# Binding the strand edge and helix patch of a nucleotidyltransferase domain

The target was a nucleotidyltransferase domain-containing protein from Bacteria; enzymes of this family transfer nucleotides, typically with the help of metal-binding acidic residues. The site poses a mixed chemical problem. Greasy side chains (Phe51, Leu52 and Tyr55 on a helix, Leu74 on a strand, Phe89 and Ile90 on another helix) sit among charges of both signs: Asp38, Asp56, Asp70, Asp72 and Glu80 against Arg50, Lys83 and Arg87. A binder has to cover the grease without bringing the wrong charge, or an unpaired one, close to its neighbours.

Target sequence: MNIDELKKRLQPVFKKHNIEKVILFGSFARGEASRRSDIDLILVQNTKLRFLDRYDDVLPSFSRALPEWDVDLLIYTPAELKKISNRHFIRQALKEGKVLYESQ

The starting binder was a 70-residue minibinder that used its first two helices at the site.

Starting binder sequence: DIEEAKEDLEELKELLEKAEEGKVDKQEIKSIVFAFAFKYDPDDEDIKSEDFKELIQETIKRLRELLKNQ

The predicted pose of the binder on its target:
Amino acid sequence: MNIDELKKRLQPVFKKHNIEKVILFGSFARGEASRRSDIDLILVQNTKLRFLDRYDDVLPSFSRALPEWDVDLLIYTPAELKKISNRHFIRQALKEGKVLYESQ
Amino acid sequence: DIEEAKEDLEELKELLEKAEEGKVDKQEIKSIVFAFAFKYDPDDEDIKSEDFKELIQETIKRLRELLKNQ
């Protein structure tokens, strides 16, 4: 799985779930992934769902698009991501990550 | 922020209750535990000590134990 193939598979998921930005991080972003690595994503979702319910919303679509991979999702609204963007770990993920998708 | 941590703890407790009843999928438990472990990483020096941090970490630990027993 390369990044271009990942982008292509996930495009329908991003549109379906009002996702405005997707950042790949972790081993895939660093080029260190193996066949058993999880795919780590930050999703910026425009939603009024509470945090727990966002996973019920999006995970089935990710499972259909990437049936051979486990995905680890960090799902934030734009406002939530802004509030945590100064935390060291989030700053590193945003700095070192690769933007897979950004609407607008 | 104390209010955000309180809300997060309430959501994690709800997840734990559902997971103990077998009402939530293991992959969903894994993803949510990952997200909150990331948010409240005890080794992250930028995370300030909060009244609810220890309770959140204990709830995460119990959720991880449920995943391990499958």
């Amino acid at each position: 799985m390369n990044i271009d193939e990942l982008k292509k598979r996930l495009q329908p998921v991003f549109k379906k779930h009002n996702i405005e930005k997707v950042i790949l991080f972790g081993s895939f972003a660093r080029g260190e992934a193996s066949r058993r690595s999880d795919i780590d994503l930050i999703l910026v979702q425009n939603t009024k769902l509470r945090f727990l319910d966002r996973y019920d919303d999006v995970l089935p679509s990710f499972s259909r698009a990437l049936p051979e991979w486990d995905v680890d999702l960090l799902i934030y609204t734009p406002a939530e991501l802004k509030k945590i963007s100064n935390r060291h770990f989030i700053r590193q993920a945003l700095k070192e990550g690769k933007v897979l998708y950004e609407s607008q | 922020d104390i209010e955000e941590a309180k809300e997060d703890l309430e959501e994690l407790k709800e997840l734990l209750e559902k997971a103990e009843e077998g009402k939530v999928d293991k992959q969903e438990i894994k993803s949510i535990v990952f997200a909150f472990a990331f948010k409240y990483d005890p080794d992250d020096e930028d995370i300030k000590s909060e009244d609810f941090k220890e309770l959140i970490q204990e709830t995460i630990k119990r959720l991880r134990e449920l995943l391990k027993n499958q």

Structures were modelled, and whether a mutation helped, hurt or left binding alone was likewise judged by computation, not at the bench. Each round changed the current lead, meaning the best design so far.

## Helix 1 along Arg50 and Leu52

Round 1 made a single mutation in helix 1, Lys13 to Gln. It ranked about level with the current lead, which stayed in place. Neither side chain held a lasting contact with the target, so losing the positive charge probably mattered little here.

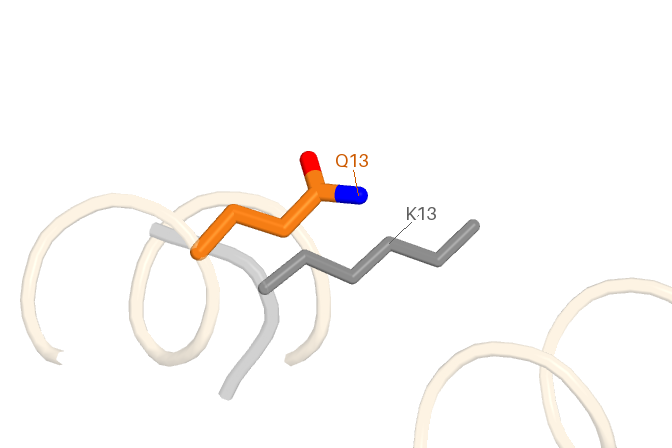
Close-up of Lys13 to Gln, old side chain in gray and new one in orange, with no target residue (blue) near enough to be drawn. Throughout, dashed lines are the polar contacts of just the one model drawn; some don't hold up in repeat predictions, and the text doesn't count them.

Round 2 paired Glu11 to Val in helix 1 with Asp44 to Asn in a loop. The result was again about even, and the lead was kept. Glu11 had hydrogen-bonded through its side chain to the backbone of the target's Leu52; Val11 lay against Leu52 instead. Residue 44 touched nothing in either form. One plausible reading is that greasy contact made up for the lost hydrogen bond.

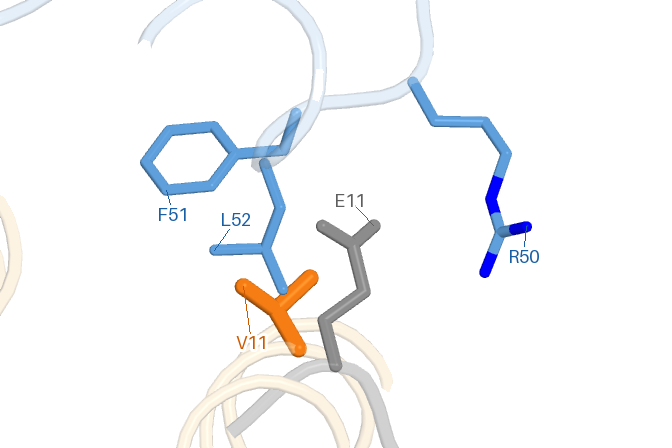
Close-up of Glu11 to Val beside the target's Arg50, Phe51 and Leu52.

## Helix 2 over Asp56 and the Asp72 strand

Round 3 combined Glu28 to Gln with Phe34 to Tyr, both in helix 2. The pair ranked better and became the current lead. Glu28 had sat near the target's Asp56, negative beside negative; Gln28 hydrogen-bonded to Asp56 and touched Tyr55 and Leu59. Tyr34 kept Phe34's contacts with Phe25, Asp72 and Leu74. Relief of the charge clash probably helped, though the two mutations were not separated.

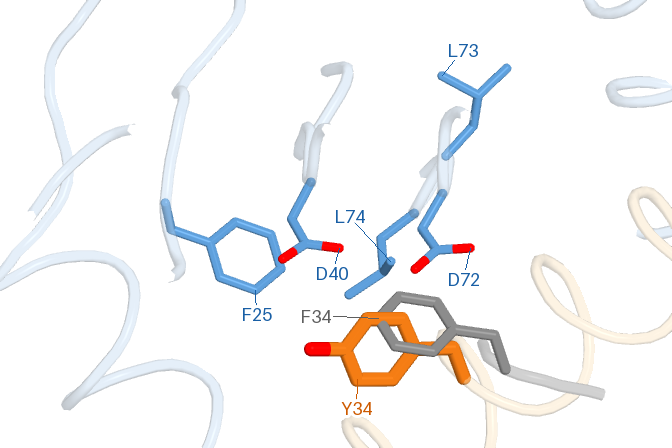
Close-up of Phe34 to Tyr, with the target's Phe25, Asp40, Asp72, Leu73 and Leu74.

Round 4 changed helix 1 twice, Glu4 to Ala and Leu15 to Ile. The modelled interface deteriorated, and the lead stood. Glu4 had formed a salt bridge with the target's Lys83, which Ala4 could not; the binder's Asp1 picked up that partner instead. Ile15 still rested on Leu52, as Leu15 had. The missing charge at position 4 may have contributed, but the pair leaves the blame open.

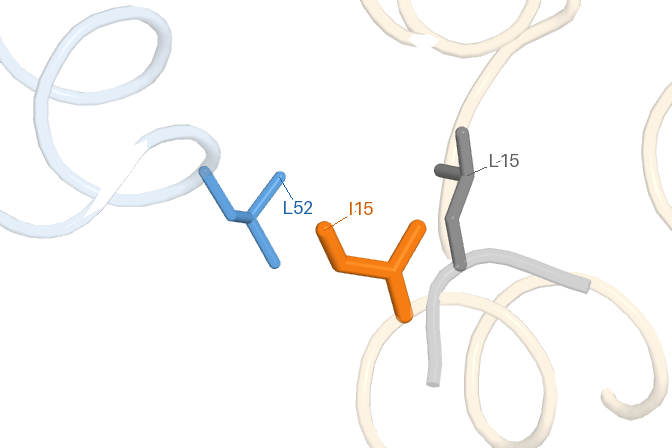
Close-up of Leu15 to Ile against the target's Leu52.

Round 5 joined Leu15 to Ile with Phe38 to Ile, near the end of helix 2. This ranked worse than the lead, which was retained. Ile15 again kept Leu52. Phe38 had touched Phe25, Leu74, Phe89 and Ile90; the smaller Ile38 gave up Phe25 but kept the other three, and its backbone hydrogen-bonded to Arg87. Elsewhere, the binder's Lys30 lost its salt bridge with Asp72, a likely cost, though neither mutation can be singled out.

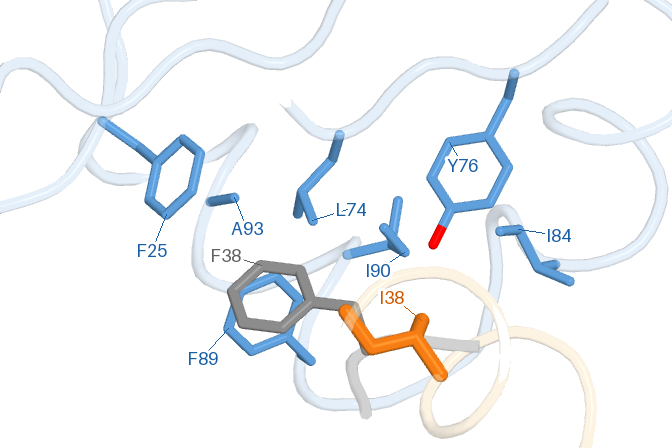
Close-up of Phe38 to Ile among the target's Phe25, Leu74, Tyr76, Ile84, Phe89, Ile90 and Ala93.

Round 6 introduced two arginines, Glu7 to Arg in helix 1 and Lys30 to Arg in helix 2. The design ranked better and was carried forward. Residue 7 made no lasting contact before or after. Lys30 had bridged to the target's Asp38 and Asp72, while Arg30 was modelled bridging to Asp72 alone. Both residues are positive, which suits this acidic stretch, but the contacts do not explain the gain.

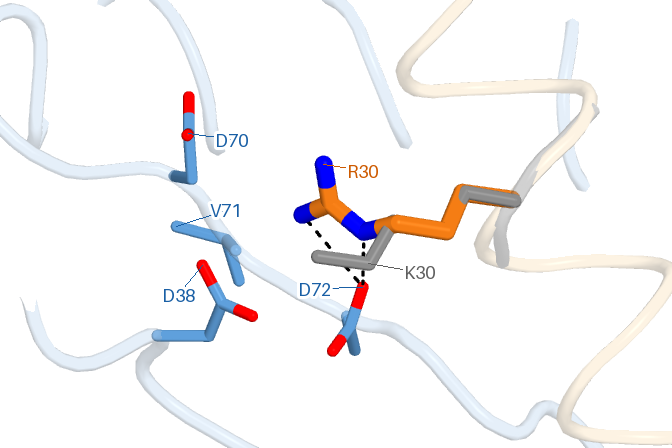
Close-up of Lys30 to Arg, with the target's Asp38, Asp70, Val71 and Asp72.

## The greasy patch at Phe51, Leu52 and Tyr55

Round 7 made one mutation, Ile32 to Phe, in the middle of helix 2. The modelled interface improved, and Phe32 joined the lead. Both side chains lay on the target's Phe51, Leu52 and Tyr55, so the gain was not a new partner. The larger, aromatic ring probably covered the same patch more fully. The binder's Asp8 and Lys39 also came to rest against Phe51.

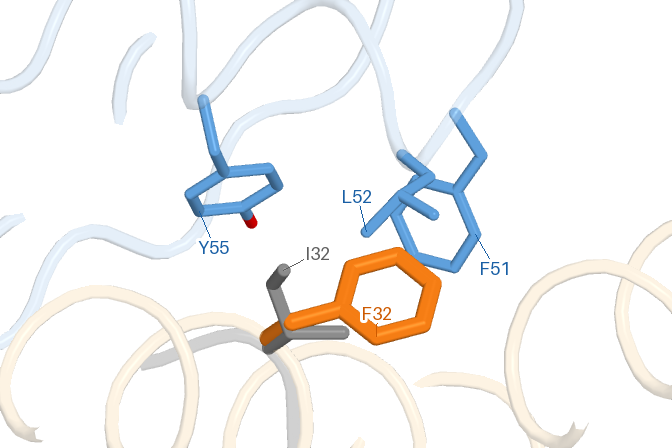
Close-up of Ile32 to Phe over the target's Phe51, Leu52 and Tyr55.

Round 8 paired Glu4 to Asp with Tyr34 to Phe. It ranked far worse, leaving the lead unchanged. Asp4 kept the salt bridge with Lys83, and Phe34 kept Tyr34's contacts with Phe25, Asp72 and Leu74. What Phe34 lacked was the hydroxyl, a polar group that may suit the neighbourhood of Asp72. That fits round 3, but the listed contacts do not account for so large a drop.

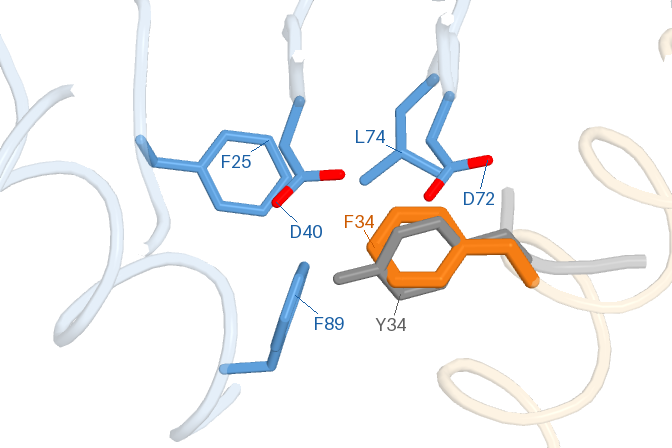
Close-up of Tyr34 to Phe, with the target's Phe25, Asp40, Asp72, Leu74 and Phe89.

Round 9 brought together Glu14 to Gln in helix 1 and Phe38 to Ile in helix 2. The outcome was about the same as the lead, which remained. Gln14 lost Glu14's salt bridge with the target's Arg50 and most of its contact with Leu52. Ile38 again let go of Phe25, held Leu74, Phe89 and Ile90, and gained the backbone hydrogen bond to Arg87. Losses and gains may have cancelled.

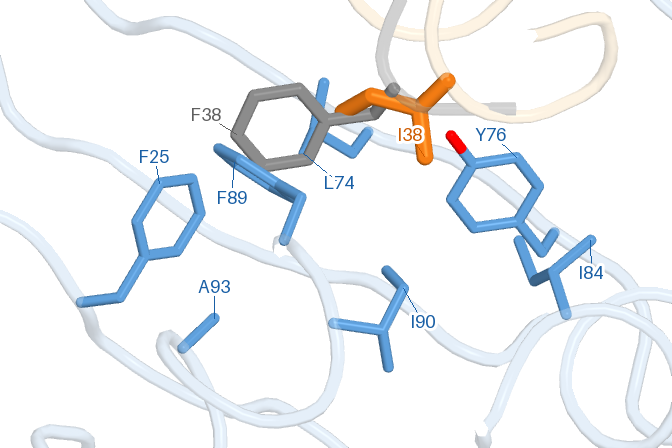
Close-up of Phe38 to Ile, with the target's Phe25, Leu74, Tyr76, Ile84, Phe89, Ile90 and Ala93.

Round 10 combined Phe36 to His in helix 2 with Tyr40 to Phe in the following loop. The modelled interface deteriorated badly, so the lead held. His36 still met the target's Phe51, and residue 40 only grazed Arg87 in either form. His is more polar than Phe, a probable handicap against a greasy partner. The binder's Asp8 also lost its contact with Phe51.

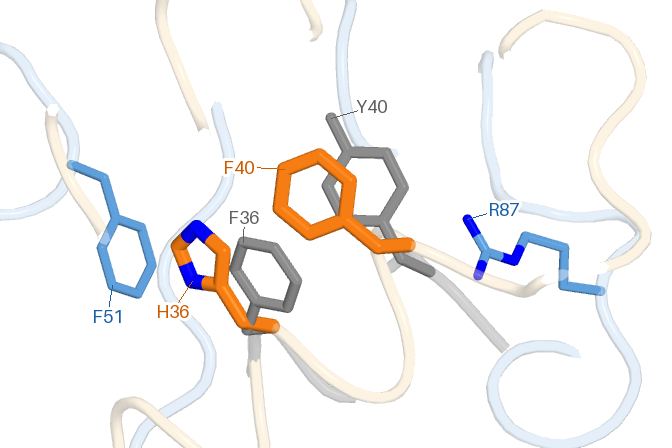
Close-up of Phe36 to His and Tyr40 to Phe, with the target's Phe51 and Arg87.

Round 11 paired Phe36 to Arg with Asp41 to Tyr. It ranked far worse and was set aside. Arg36 reached Phe51 and formed a salt bridge with Glu80, but also came near Arg54, positive against positive. Tyr41 exchanged Asp41's contact with Phe89 for a backbone hydrogen bond to Arg87. The whole pose shifted, perhaps because a charged side chain fits poorly where Phe36 had been.

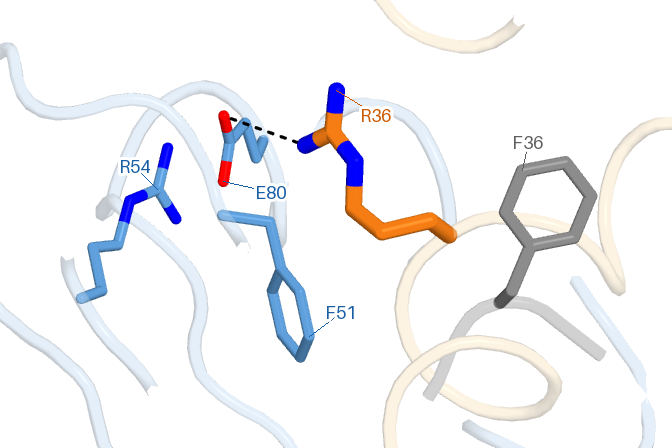
Close-up of Phe36 to Arg, with the target's Phe51, Arg54 and Glu80.

## Helix 1 and the far end of helix 2 together

Round 12 joined Glu11 to Gln with Phe38 to Ile. The pair ranked better and became the current lead. Gln11 kept every contact of Glu11: Arg50, Leu52, and side-chain hydrogen bonds to the backbone of Phe51 and Leu52. Ile38 made the same exchange as in round 9. There its partner mutation had cost a salt bridge; here helix 1 kept its contacts, which may be why this pair did better.

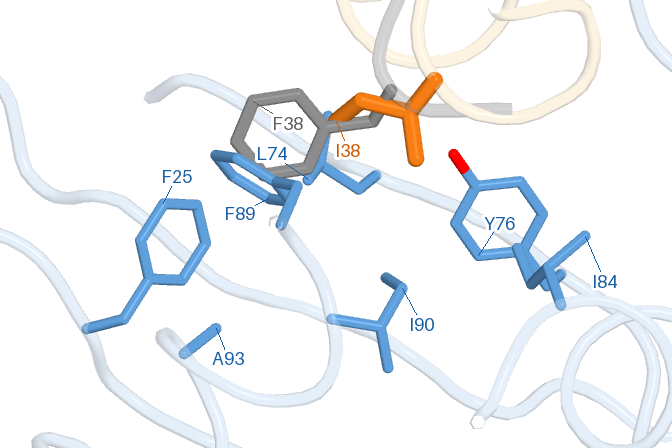
Close-up of Phe38 to Ile, with the target's Phe25, Leu74, Tyr76, Ile84, Phe89, Ile90 and Ala93.

## Back to the greasy patch and its rim

Round 13 combined Phe32 to Gln with Asp44 to Leu. It ranked worse than the lead, which stayed. Gln32 left Phe51, kept Leu52 and Tyr55, and hydrogen-bonded to Asp56. Leu44 still touched Arg87 but lost the salt bridge Asp44 had made with it. A polar side chain on the greasy patch and a missing charge at the rim are both plausible costs.

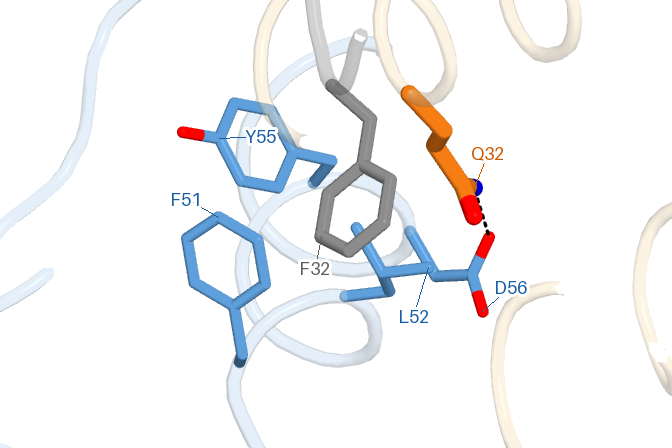
Close-up of Phe32 to Gln, with the target's Phe51, Leu52, Tyr55 and Asp56.

Round 14 paired Phe32 to Gln with Gln27 to Glu, also in helix 2. The design ranked far worse, and the lead was untouched. Gln32 again gave up Phe51 while keeping Leu52 and Tyr55. Gln27 had only skimmed Leu59, Ser63, Asp70 and Val71; Glu27 held none of them. Losing aromatic cover probably hurt, with position 27's share unclear from this round.

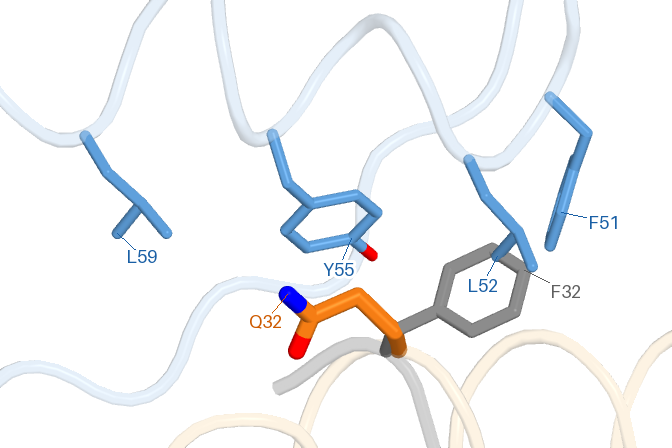
Close-up of Phe32 to Gln, with the target's Phe51, Leu52, Tyr55 and Leu59.

Round 15 set Phe32 to Gln beside Thr59 to Ala in helix 3. It too ranked worse, and the lead remained. Residue 59 had no lasting contact in either form, which points towards position 32. There the loss of Phe51 recurred, consistent with a greasy patch that favors a greasy side chain.

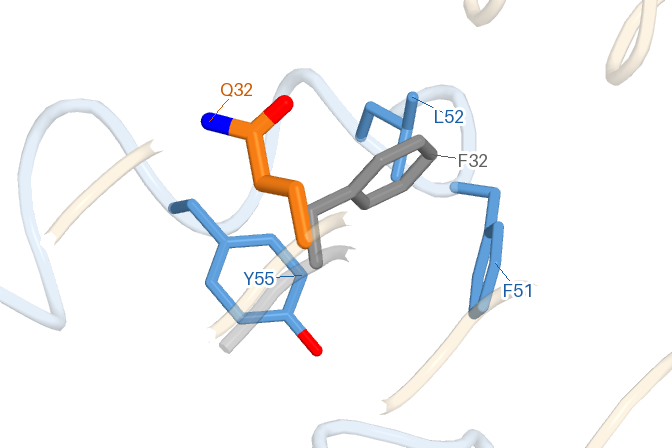
Close-up of Phe32 to Gln, with the target's Phe51, Leu52 and Tyr55.

Round 16 tested Gln27 to Glu alone. It came out about equal to the lead, which was kept. Glu27 sat near the target's Asp70, an unfavorable pairing of negatives, while the binder's Arg30 gained a hydrogen bond to the backbone of Val71; the two may have offset each other. Position 27 alone therefore does not explain round 14's large drop.

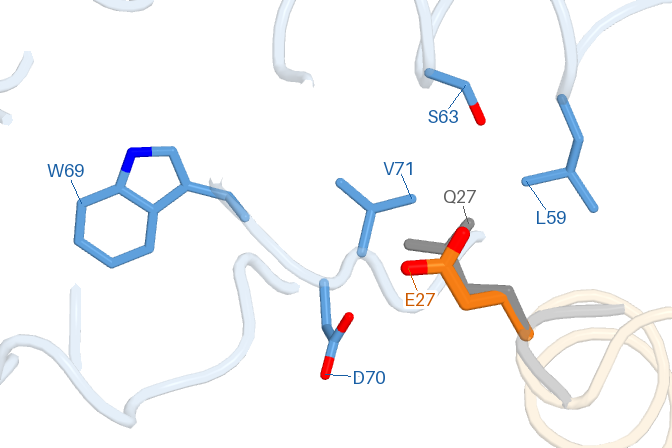
Close-up of Gln27 to Glu, with the target's Leu59, Ser63, Trp69, Asp70 and Val71.

Round 17 combined Phe36 to Trp with Tyr40 to Met. The modelled interface deteriorated badly, and the lead stood. Trp36 still lay against Phe51, and Met40 merely brushed Arg87, as Tyr40 had. Trp is greasy and aromatic, so its greater bulk is the likelier problem. Asp8 lost Phe51, and Tyr34 lost Phe25 and Asp72.

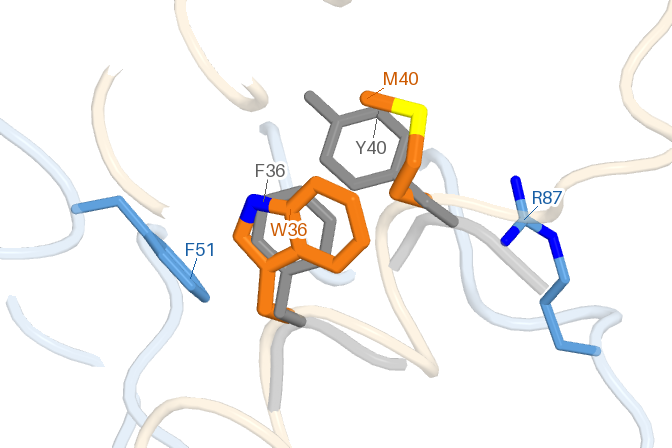
Close-up of Phe36 to Trp and Tyr40 to Met, with the target's Phe51 and Arg87.

## The complete interface

The best design overall was the lead set in round 12, which ranked far better than the starting binder. It carried Glu7 to Arg, Glu11 to Gln, Glu28 to Gln, Lys30 to Arg, Ile32 to Phe, Phe34 to Tyr and Phe38 to Ile.

Final binder sequence: DIEEAKRDLEQLKELLEKAEEGKVDKQQIRSFVYAFAIKYDPDDEDIKSEDFKELIQETIKRLRELLKNQ

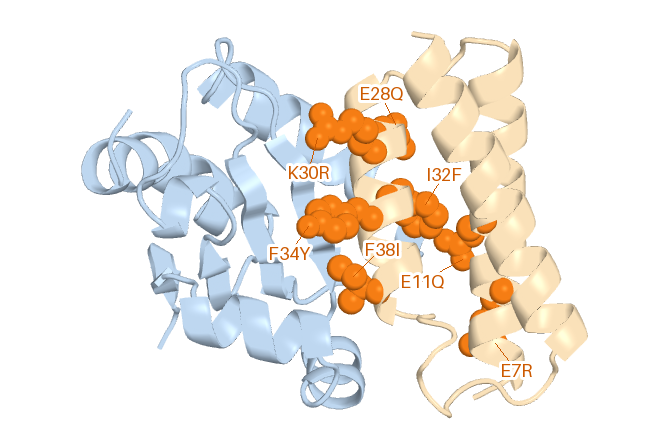
The whole final complex, target in pale blue and binder in pale orange, with side chains that differ from the start shown as orange spheres.

## What this target wants from a binder

The predictions favor a large aromatic side chain at binder position 32, over the target's Phe51, Leu52 and Tyr55. Phe ranked above Ile on its own, and Gln fell short in every pairing. At position 36 they favor keeping Phe: His, Arg and Trp all fared far worse, though always with a second mutation.

Position 34 appears to want Tyr rather than Phe, near Asp72, though both comparisons included another change. Position 38 tolerates Ile, but its result depended on its partner. Leu is the safer choice at 15, since both pairs containing Ile lost.

Around the rim, charge should be matched. A positive residue at 30 suits the target's Asp38 and Asp72, and neutral Gln at 28 suits Asp56 better than Glu seems to. Acidic residues at 4, 14 and 44 can pair with Lys83, Arg50 and Arg87, although no round isolated their value. Position 11 works with Gln, which can still hydrogen-bond to the target's backbone.

The things to avoid are polar replacements over the Phe51 patch, extra bulk at 36, and negative side chains facing the target's aspartates without compensation.